# Editing an antibody Fv against glycogen branching enzyme

Target sequence, from the 1,4-alpha-glucan (glycogen) branching enzyme of Enterobacteriaceae: MSNRIDKDVINALIAGHFADPFSVLGMHYTDAGLEVRALLPDATDVWVIEPKTGRKVGKLECLDSRGFFSGVLPRRKNPFRYQLAVTWHGQQNLN

Starting Fv, numbered sequentially along its heavy (H:) and light (L:) chains: VH: QVHLVQSGAEVKKPGASVKVSCKASGYISTGYEIHWVRQAPGQRLEWMGWIDMDSGVTRYSQKFQDRVTITRDTSASTAYMELSSLRSEDTAVYYCALLFQLDDGGIVIIWGQGTMVTVSS VL: DIVMTQSPDSLAVSLGERATINCKSSQNLLDPDSDDIPFAWYQQKPGQPPKLLFYWVSDRASGVPDRFSGSGSGTDFTLTISSLQAEDVAVYYCHQDLGAPGTFGGGTKVEIK

Computed backbone of the complex, before any changes:
């Protein structure tokens, strides 16, 4: 409830009007664990990648169809440097 | 139920190349990796590299990176491992292993039956 | 590369008796990013591919009998078979996946005495 992202915050992020986007986006501790949040319009699948291995360590769910993604990383407790592997629906269908 | 079937045994001469296939059959609802591991007679297992079957991203062991190429055909659910410039010490059983992560973070690994590659003059 | 050293190289045990296999890594296997220990045990029977027994030290893979247990931390790890059965004759390998590349131990051959 209180650890869910307010829809008004998501709206402001999408519109570019949120004053502190890093308080929401990126990697954060939550009651549910280590969570990664991203704004990726037109993405269809988003995975968190561990750079040292190149492996997927968690999948982000699309919480808002305008491209707000979030997911809790299983078995990750400490913040780490990460990359995102992104699949773009519009990019694959642009021909 | 996921099952891996590898291509048959091969006999090669030094300097040749070998390409081993690994076909996955059955349903996997998530992305998965194919790892290649070899075992020379009486020796320990040795990891060679892996491929992400969705993205095609590969990583190779530094020992093999100059001679190994791992590819995939997503429409056939098949990964390939090609080892070039074969030497007698490359005689081994070559395994593929399918790895994916469950929703709770658990790991599932399924092994192919192995492919014997013999390198002799 | 992280070196995995198993002991003993071979072990002969009577049916129903305990078998103990040790593995030592050349460095601590605790992953500071996850606080997990990416350490596994595999069983390999003659003419067969390896079979995963345990991952993350003590997490049991599906279908592994209760007589098997995995334990350890840091650099020292143990696989125990509490009551050896005929079908447990195999070579057992430890494996680490903390460093790149992941590496295997030299194996421990378990036989019936």
């Amino acid at each position: 409830m209180s650890n869910r992202i307010d829809k008004d915050v998501i709206n402001a992020l999408i519109a570019g009007h949120f004053a502190d986007p890093f308080s929401v986006l990126g990697m954060h501790y939550t009651d549910a664990g280590l969570e990664v949040r991203a704004l990726l319009p037109d993405a269809t699948d988003v995975w968190v990648i561990e750079p040292k291995t190149g492996r997927k360590v968690g999948k982000l769910e699309c919480l808002d169809s305008r491209g707000f993604f979030s997911g809790v990383l299983p078995r990750r407790k400490n913040p780490f440097r990460y990359q995102l592997a992104v699949t773009w629906h519009g990019q694959q269908n642009l021909n | 139920q996921v099952h891996l079937v590898q291509s048959g045994a091969e006999v090669k001469k030094p300097g040749a190349s070998v390409k081993v296939s690994c076909k996955a059959s059955g349903y996997i609802s998530t992305g998965y990796e194919i790892h290649w591991v070899r075992q020379a007679p009486g020796q320990r297992l040795e990891w060679m590299g892996w491929i992400d079957m969705d993205s095609g991203v590969t990583r190779y062991s530094q020992k093999f990176q100059d001679r190994v190429t791992i590819t995939r055909d997503t429409s056939a659910s098949t990964a390939y491992m090609e080892l070039s410039s074969l030497r007698s010490e490359d005689t081994a059983v070559y395994y593929c292993a399918l790895l994916f992560q469950l929703d709770d973070g658990g790991i599932v690994i399924i092994w192919g039956q192995g492919t014997m590659v013999t390198v002799s003059s | 590369d992280i070196v995995m050293t198993q002991s003993p190289d071979s072990l002969a045990v009577s049916l129903g008796e305990r078998a103990t296999i040790n593995c030592k890594s050349s460095q601590n296997l605790l992953d500071p990013d996850s606080d997990d220990i990416p350490f596994a045990w595999y069983q390999q029977k003659p003419g067969q591919p390896p079979k995963l027994l345990f991952y993350w030290v003590s997490d049991r893979a599906s279908g592994v009998p209760d007589r098997f247990s995995g334990s350890g931390s840091g650099t020292d790890f143990t696989l125990t078979i509490s009551s050896l059965q005929a079908e447990d004759v195999a070579v057992y390998y430890c494996h680490q996946d903390l460093g790149a590349p992941g590496t295997f131990g030299g194996g421990t051959k378990v036989e019936i005495k």

All structures and binding outcomes here were computed, and none was measured experimentally.

## 1. H:T30W/H:R59Y/L:S34E

In CDR-H1, H:T30 grazed target W47. H:R59, in CDR-H2, hydrogen-bonded to the backbone of target P51 and K52 and rested against T53, while L:S34, in CDR-L1, lay against target R76.

The modelled interaction got weaker than in the starting design, and no reliable pose emerged. Tyrosine cannot reproduce arginine's array of hydrogen-bond donors, which may have mattered, but the edits were not tested separately.

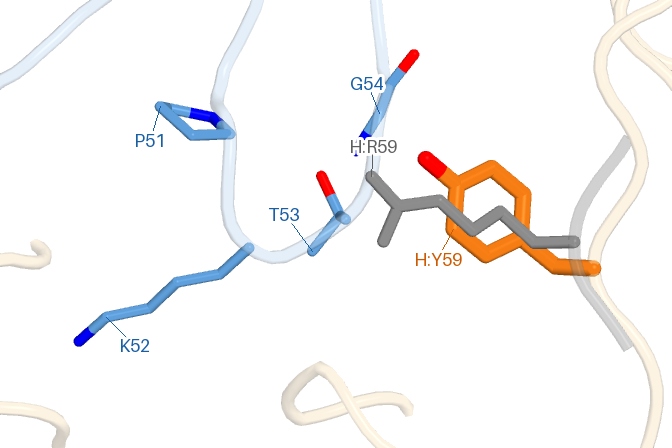
H:R59Y beside target P51, K52, T53 and G54, with the old side chain gray, the new one orange and target residues blue. In every panel, a dashed line is a polar contact in that particular model; some don't hold up in repeat predictions, and the text doesn't count them.

## 2. L:S34L/L:D36N/L:D59G

Besides L:S34, next to target R76, this variant changed L:D36 in CDR-L1 and L:D59 in CDR-L2. Both aspartates formed salt bridges with target R75.

The result was a predicted loss, with the Fv's placement uncertain. Removing both acids together may have left R75 without enough countercharge.

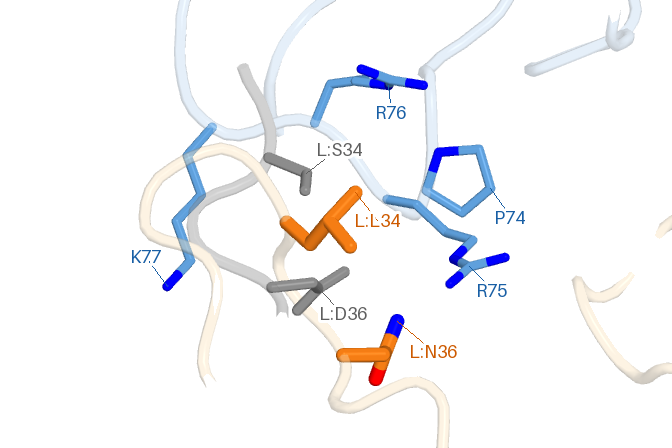
L:S34L and L:D36N near target P74, R75, R76 and K77.

## 3. H:D54N/H:L99F/L:D97F

H:D54, in CDR-H2, paired with target K56, and L:D97, in CDR-L3, with target R55. H:L99, in CDR-H3, only brushed R55.

This variant was inferior by the score and gave no trustworthy pose. Neither asparagine nor phenylalanine can form a salt bridge, so the lost charges are plausible causes.

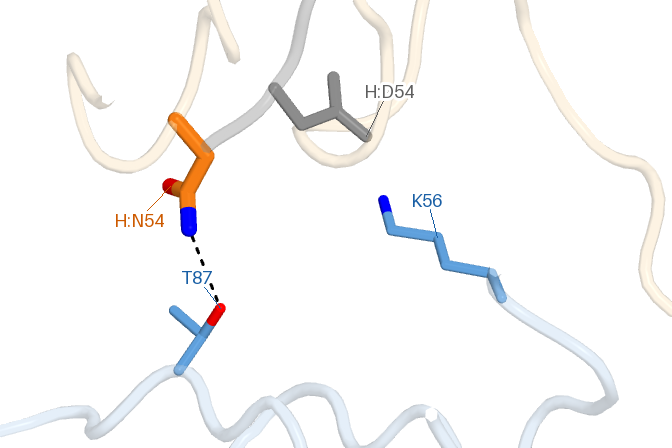
H:D54N with target K56 and T87.

## 4. H:R59L/L:P32F/L:D33G

H:R59 bonded to the target's P51–K52 backbone. In CDR-L1, the backbone of L:P32 hydrogen-bonded to target N78, and L:D33 paired with target K52 while sitting near the like-charged E50.

Again the modelled interaction got weaker, and the complex could not be placed with confidence. Leucine has no side-chain donors, and removing a proline while adding a glycine could have loosened CDR-L1.

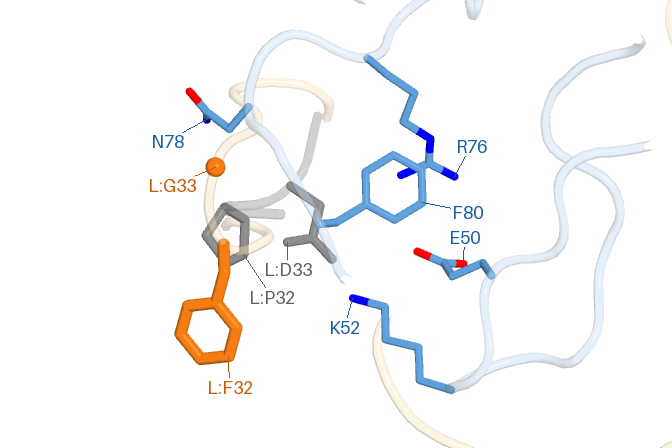
L:D33G and L:P32F, laid onto the earlier design's pose, near target E50, K52, R76 and N78.

## 5. H:W50Y/L:D31W/L:W56E

H:W50, in CDR-H2, covered target G54 and R55, and L:W56, in CDR-L2, lay against target R75. L:D31, in CDR-L1, had no consistent target contact.

A predicted loss followed, without a dependable pose. Tryptophan offers a broad face for an arginine to rest on, which tyrosine and glutamate may not have matched. The new bulk at L:31 could also have contributed.

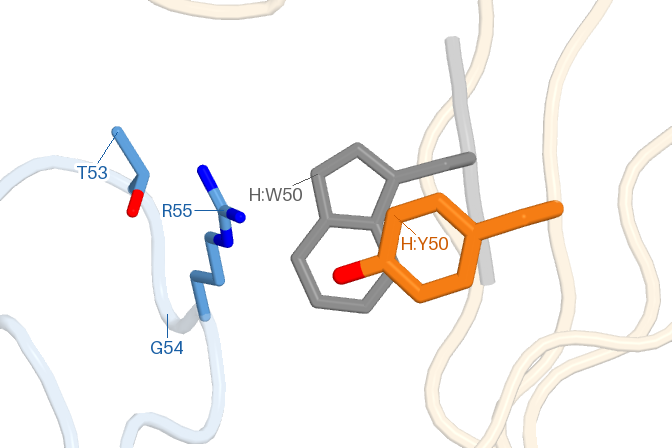
H:W50Y with target T53, G54 and R55.

## 6. L:D36G

This single edit removed the side chain that leaned on target R75 and formed a salt bridge with it.

The variant was about level by the score, so the starting design remained the running best. Glycine made no lasting contact, and L:S34 lost its packing against target R76. The salt bridge appeared dispensable, perhaps because L:D59 also served R75.

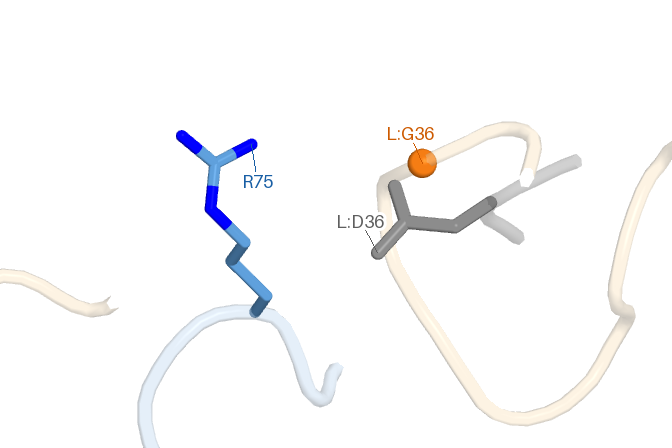
L:D36G next to target R75.

## 7. H:S55N/H:L99Y/L:S34L

H:S55, in CDR-H2, had no regular target contact. H:L99 skimmed target R55, and L:S34 sat against target R76.

The modelled interaction got stronger, and this variant became the running best. H:N55 packed against and hydrogen-bonded to target Q92, an amide meeting an amide. H:Y99 packed against R55, while L:L34 lay against R76 and made a backbone hydrogen bond to target K77.

Nearby, L:D33 and L:D35 gained backbone-to-backbone bonds with target K77 and R75, respectively. L:D35 also packed against R75, and L:D33 no longer sat close to target E50. A better-seated CDR-L1 probably helped, though no single edit can take the credit.

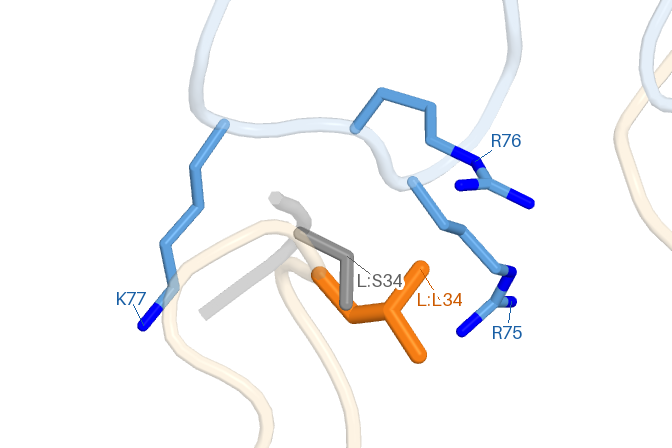
L:S34L beside target R75, R76 and K77.

## 8. H:D52N/L:L34N/L:D59E

H:D52, in CDR-H2, formed a salt bridge with target K56, and L:D59 formed one with target R75. L:L34 contacted target R76 and K77.

The predicted loss was large, and no convincing pose remained. The edits removed a charge, made a greasy side chain polar and lengthened an acid, any of which might have disturbed the fit.

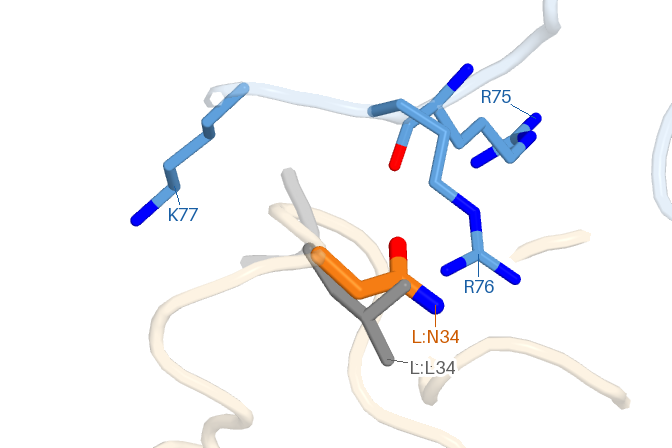
L:L34N, laid onto the earlier design's pose, near target R75, R76 and K77.

## 9. H:S29L/H:M53R/H:Q101M

Neither H:S29 in CDR-H1 nor H:M53 in CDR-H2 touched the target consistently. H:Q101, in CDR-H3, just reached target V57 and P74.

Superior by the score, this variant became the running best. H:M101 packed against V57 and P74, while H:L29 and H:R53 still made no steady contact, and L:D35 lost packing against target R76. Methionine's flexible, nonpolar side chain suits a valine and proline patch, making it the likeliest contributor, although it was not isolated.

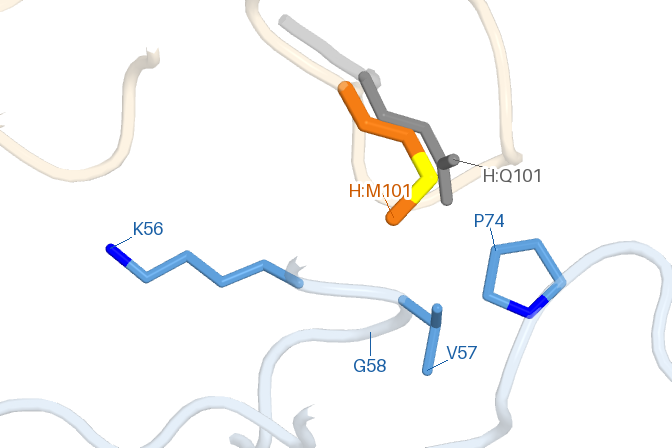
H:Q101M with target K56, V57, G58 and P74.

## 10. H:R53T/H:D54L/H:G105M

H:R53 had no stable contact, H:D54 paired with target K56, and H:G105, in CDR-H3, lightly touched target P74 and R75.

The modelled interaction got much weaker, leaving the pose unresolved. As in variant 3, an acid facing K56 had been removed. Methionine may also have crowded the space that glycine left open.

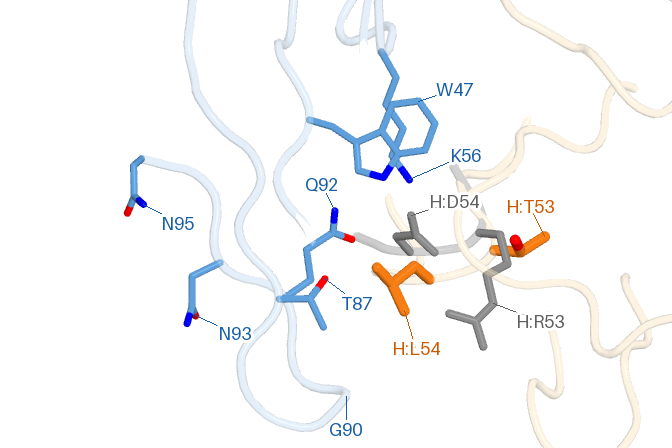
H:D54L and H:R53T near target W47, K56, T87 and Q92.

## 11. H:R53F/L:D36N/L:D97V

L:D36 and L:D97 formed salt bridges with target R75 and R55, respectively. H:R53 had no steady partner.

The outcome was a predicted loss. H:F53 found no partner either, and L:N36 and L:V97 only grazed their arginines. L:D35 took up a salt bridge with R75, while L:D31 lost one it had by then formed with target K52. Since removing L:D36 had been tolerated in variant 6, losing L:D97 seemed the likelier cause.

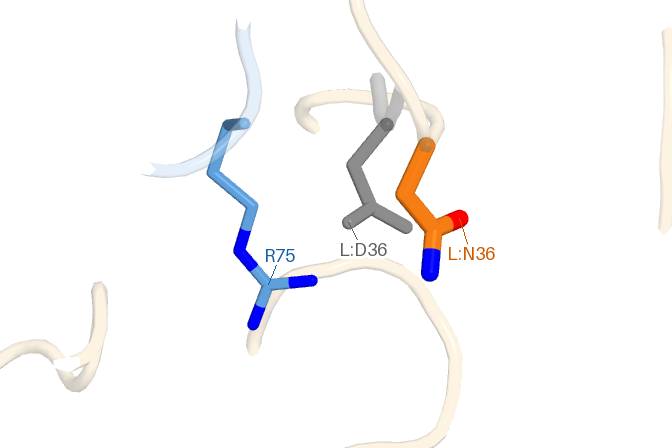
L:D36N beside target R75.

## 12. H:E33W

H:E33, in CDR-H1, formed a salt bridge with target R55.

The variant was far inferior by the score and had no credible pose. Here the loss belonged to one edit. Although tryptophan can stack with arginine, this position probably needed the negative charge, lacked room for the rings, or both.

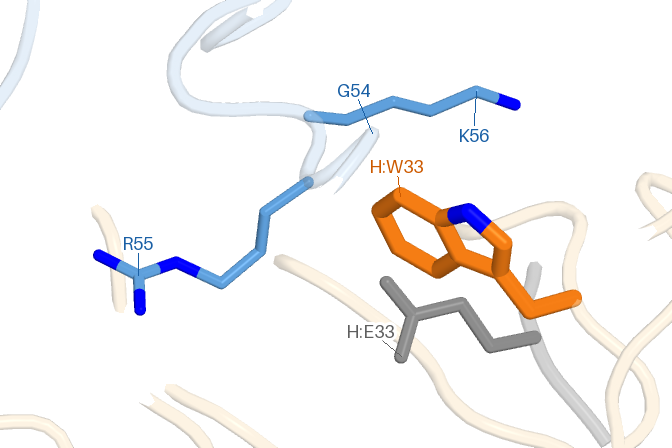
H:E33W with target G54, R55 and K56.

## 13. L:D36G

The edit from variant 6 was now made on the running best from variant 9, where L:D36 still paired with target R75.

This time it brought a predicted gain and was carried forward. L:G36 scarcely touched R75, but L:D35 gained a backbone hydrogen bond to it, and L:D31 lost its salt bridge with target K52. Glycine's flexibility may have let the already altered CDR-L1 settle against the target. An edit that was neutral in one background thus helped in another.

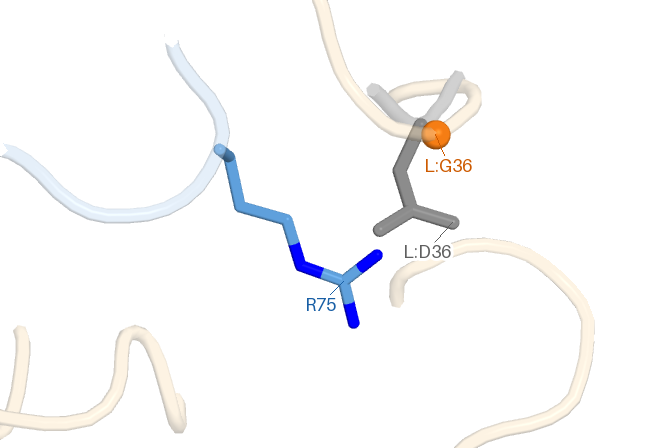
L:D36G next to target R75.

## 14. H:V57W/H:R59Q/L:W56Q

H:V57, in CDR-H2, brushed target L94. H:R59 bonded to the backbone of target P51, K52 and T53, and L:W56 rested against target R75.

A large predicted loss resulted. H:W57 packed against target G54 and L:Q56 still lay against R75, but H:Q59 made only glancing contact with T53. The hydrogen bonds from H:N55 to target Q92 and from L:D35 to R75 also disappeared. Glutamine was probably too short to stand in for arginine, though the other edits may have shared the cost.

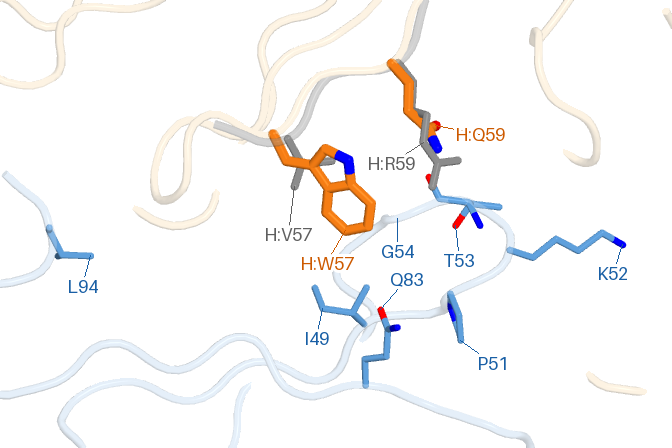
H:R59Q and H:V57W near target P51, K52, T53, G54 and L94.

## 15. H:G31L/L:W56R/L:D97E

H:G31, in CDR-H1, lightly touched target W47 and K56. L:W56 lay against target R75, and L:D97 paired with target R55.

The modelled interaction became far weaker, with no reliable placement. Arginine at L:56 would have put a positive charge beside R75. The added bulk at H:31 and the longer acid at L:97 may also have strained the fit.

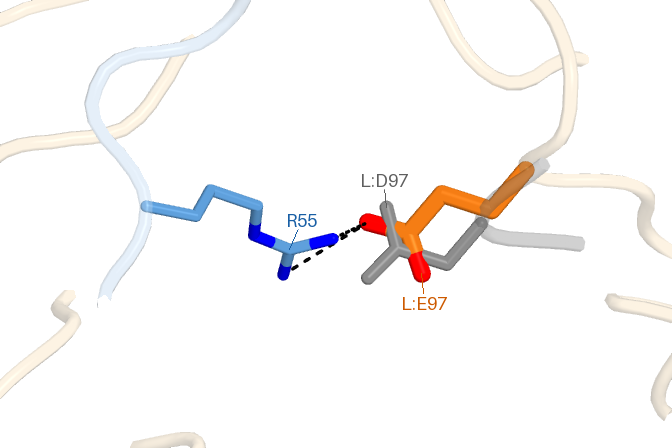
L:D97E beside target R55.

## 16. H:Y99F

H:Y99 packed against target R55, and this edit removed only its hydroxyl.

The modelled interaction was essentially unchanged, and the running best kept its tyrosine. H:F99 also packed against R55, suggesting that the ring supplied the contact and the hydroxyl added little.

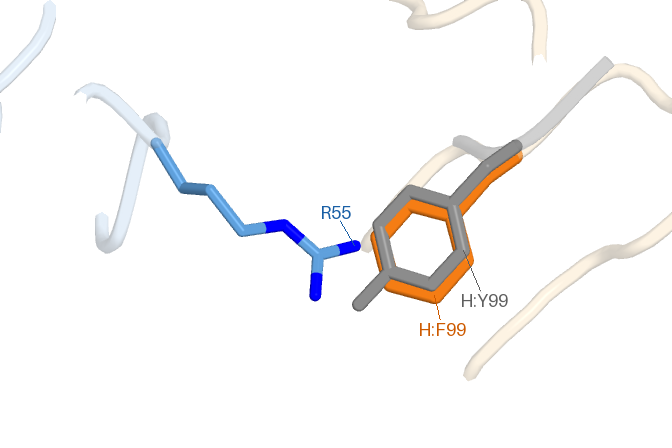
H:Y99F beside target R55.

## The overall best design

Variant 13 was the overall best, with a confidently predicted interface and a large predicted gain over the start. It carried H:S29L/H:M53R/H:S55N/H:L99Y/H:Q101M/L:S34L/L:D36G.

Final sequence: VH: QVHLVQSGAEVKKPGASVKVSCKASGYILTGYEIHWVRQAPGQRLEWMGWIDRDNGVTRYSQKFQDRVTITRDTSASTAYMELSSLRSEDTAVYYCALYFMLDDGGIVIIWGQGTMVTVSS VL: DIVMTQSPDSLAVSLGERATINCKSSQNLLDPDLDGIPFAWYQQKPGQPPKLLFYWVSDRASGVPDRFSGSGSGTDFTLTISSLQAEDVAVYYCHQDLGAPGTFGGGTKVEIK

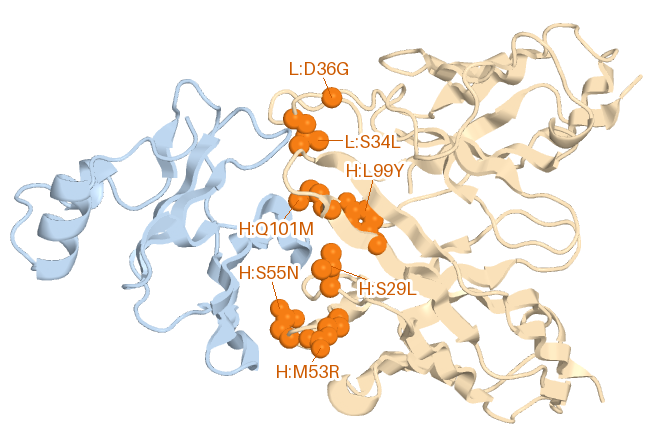
The final complex, with the target pale blue, the binder pale orange and side chains differing from the start shown as orange spheres.

## What this target wants from a binder

The predictions favor well-placed acids against this basic surface: H:E33 and L:D97 for target R55, H:D52 and H:D54 for K56, and L:D59 for R75. Only H:E33 was tested alone, so its support is the most direct.

They also favor aromatic faces against the arginines, with H:W50 and either tyrosine or phenylalanine at H:99 for target R55, and L:W56 for R75. Arginine at H:59 suits the target's P51–T53 backbone, asparagine at H:55 suits Q92, and methionine at H:101 suits V57 and P74. In CDR-L1, the preferred combination was leucine at L:34 with glycine at L:36, alongside backbone hydrogen bonds to the target's R75–N78 stretch.

The predictions argue against tryptophan at H:33 and, from combined edits only, against stripping the acids facing target R55 and K56, replacing H:R59 or either contacting tryptophan, or enlarging H:G31 and H:G105.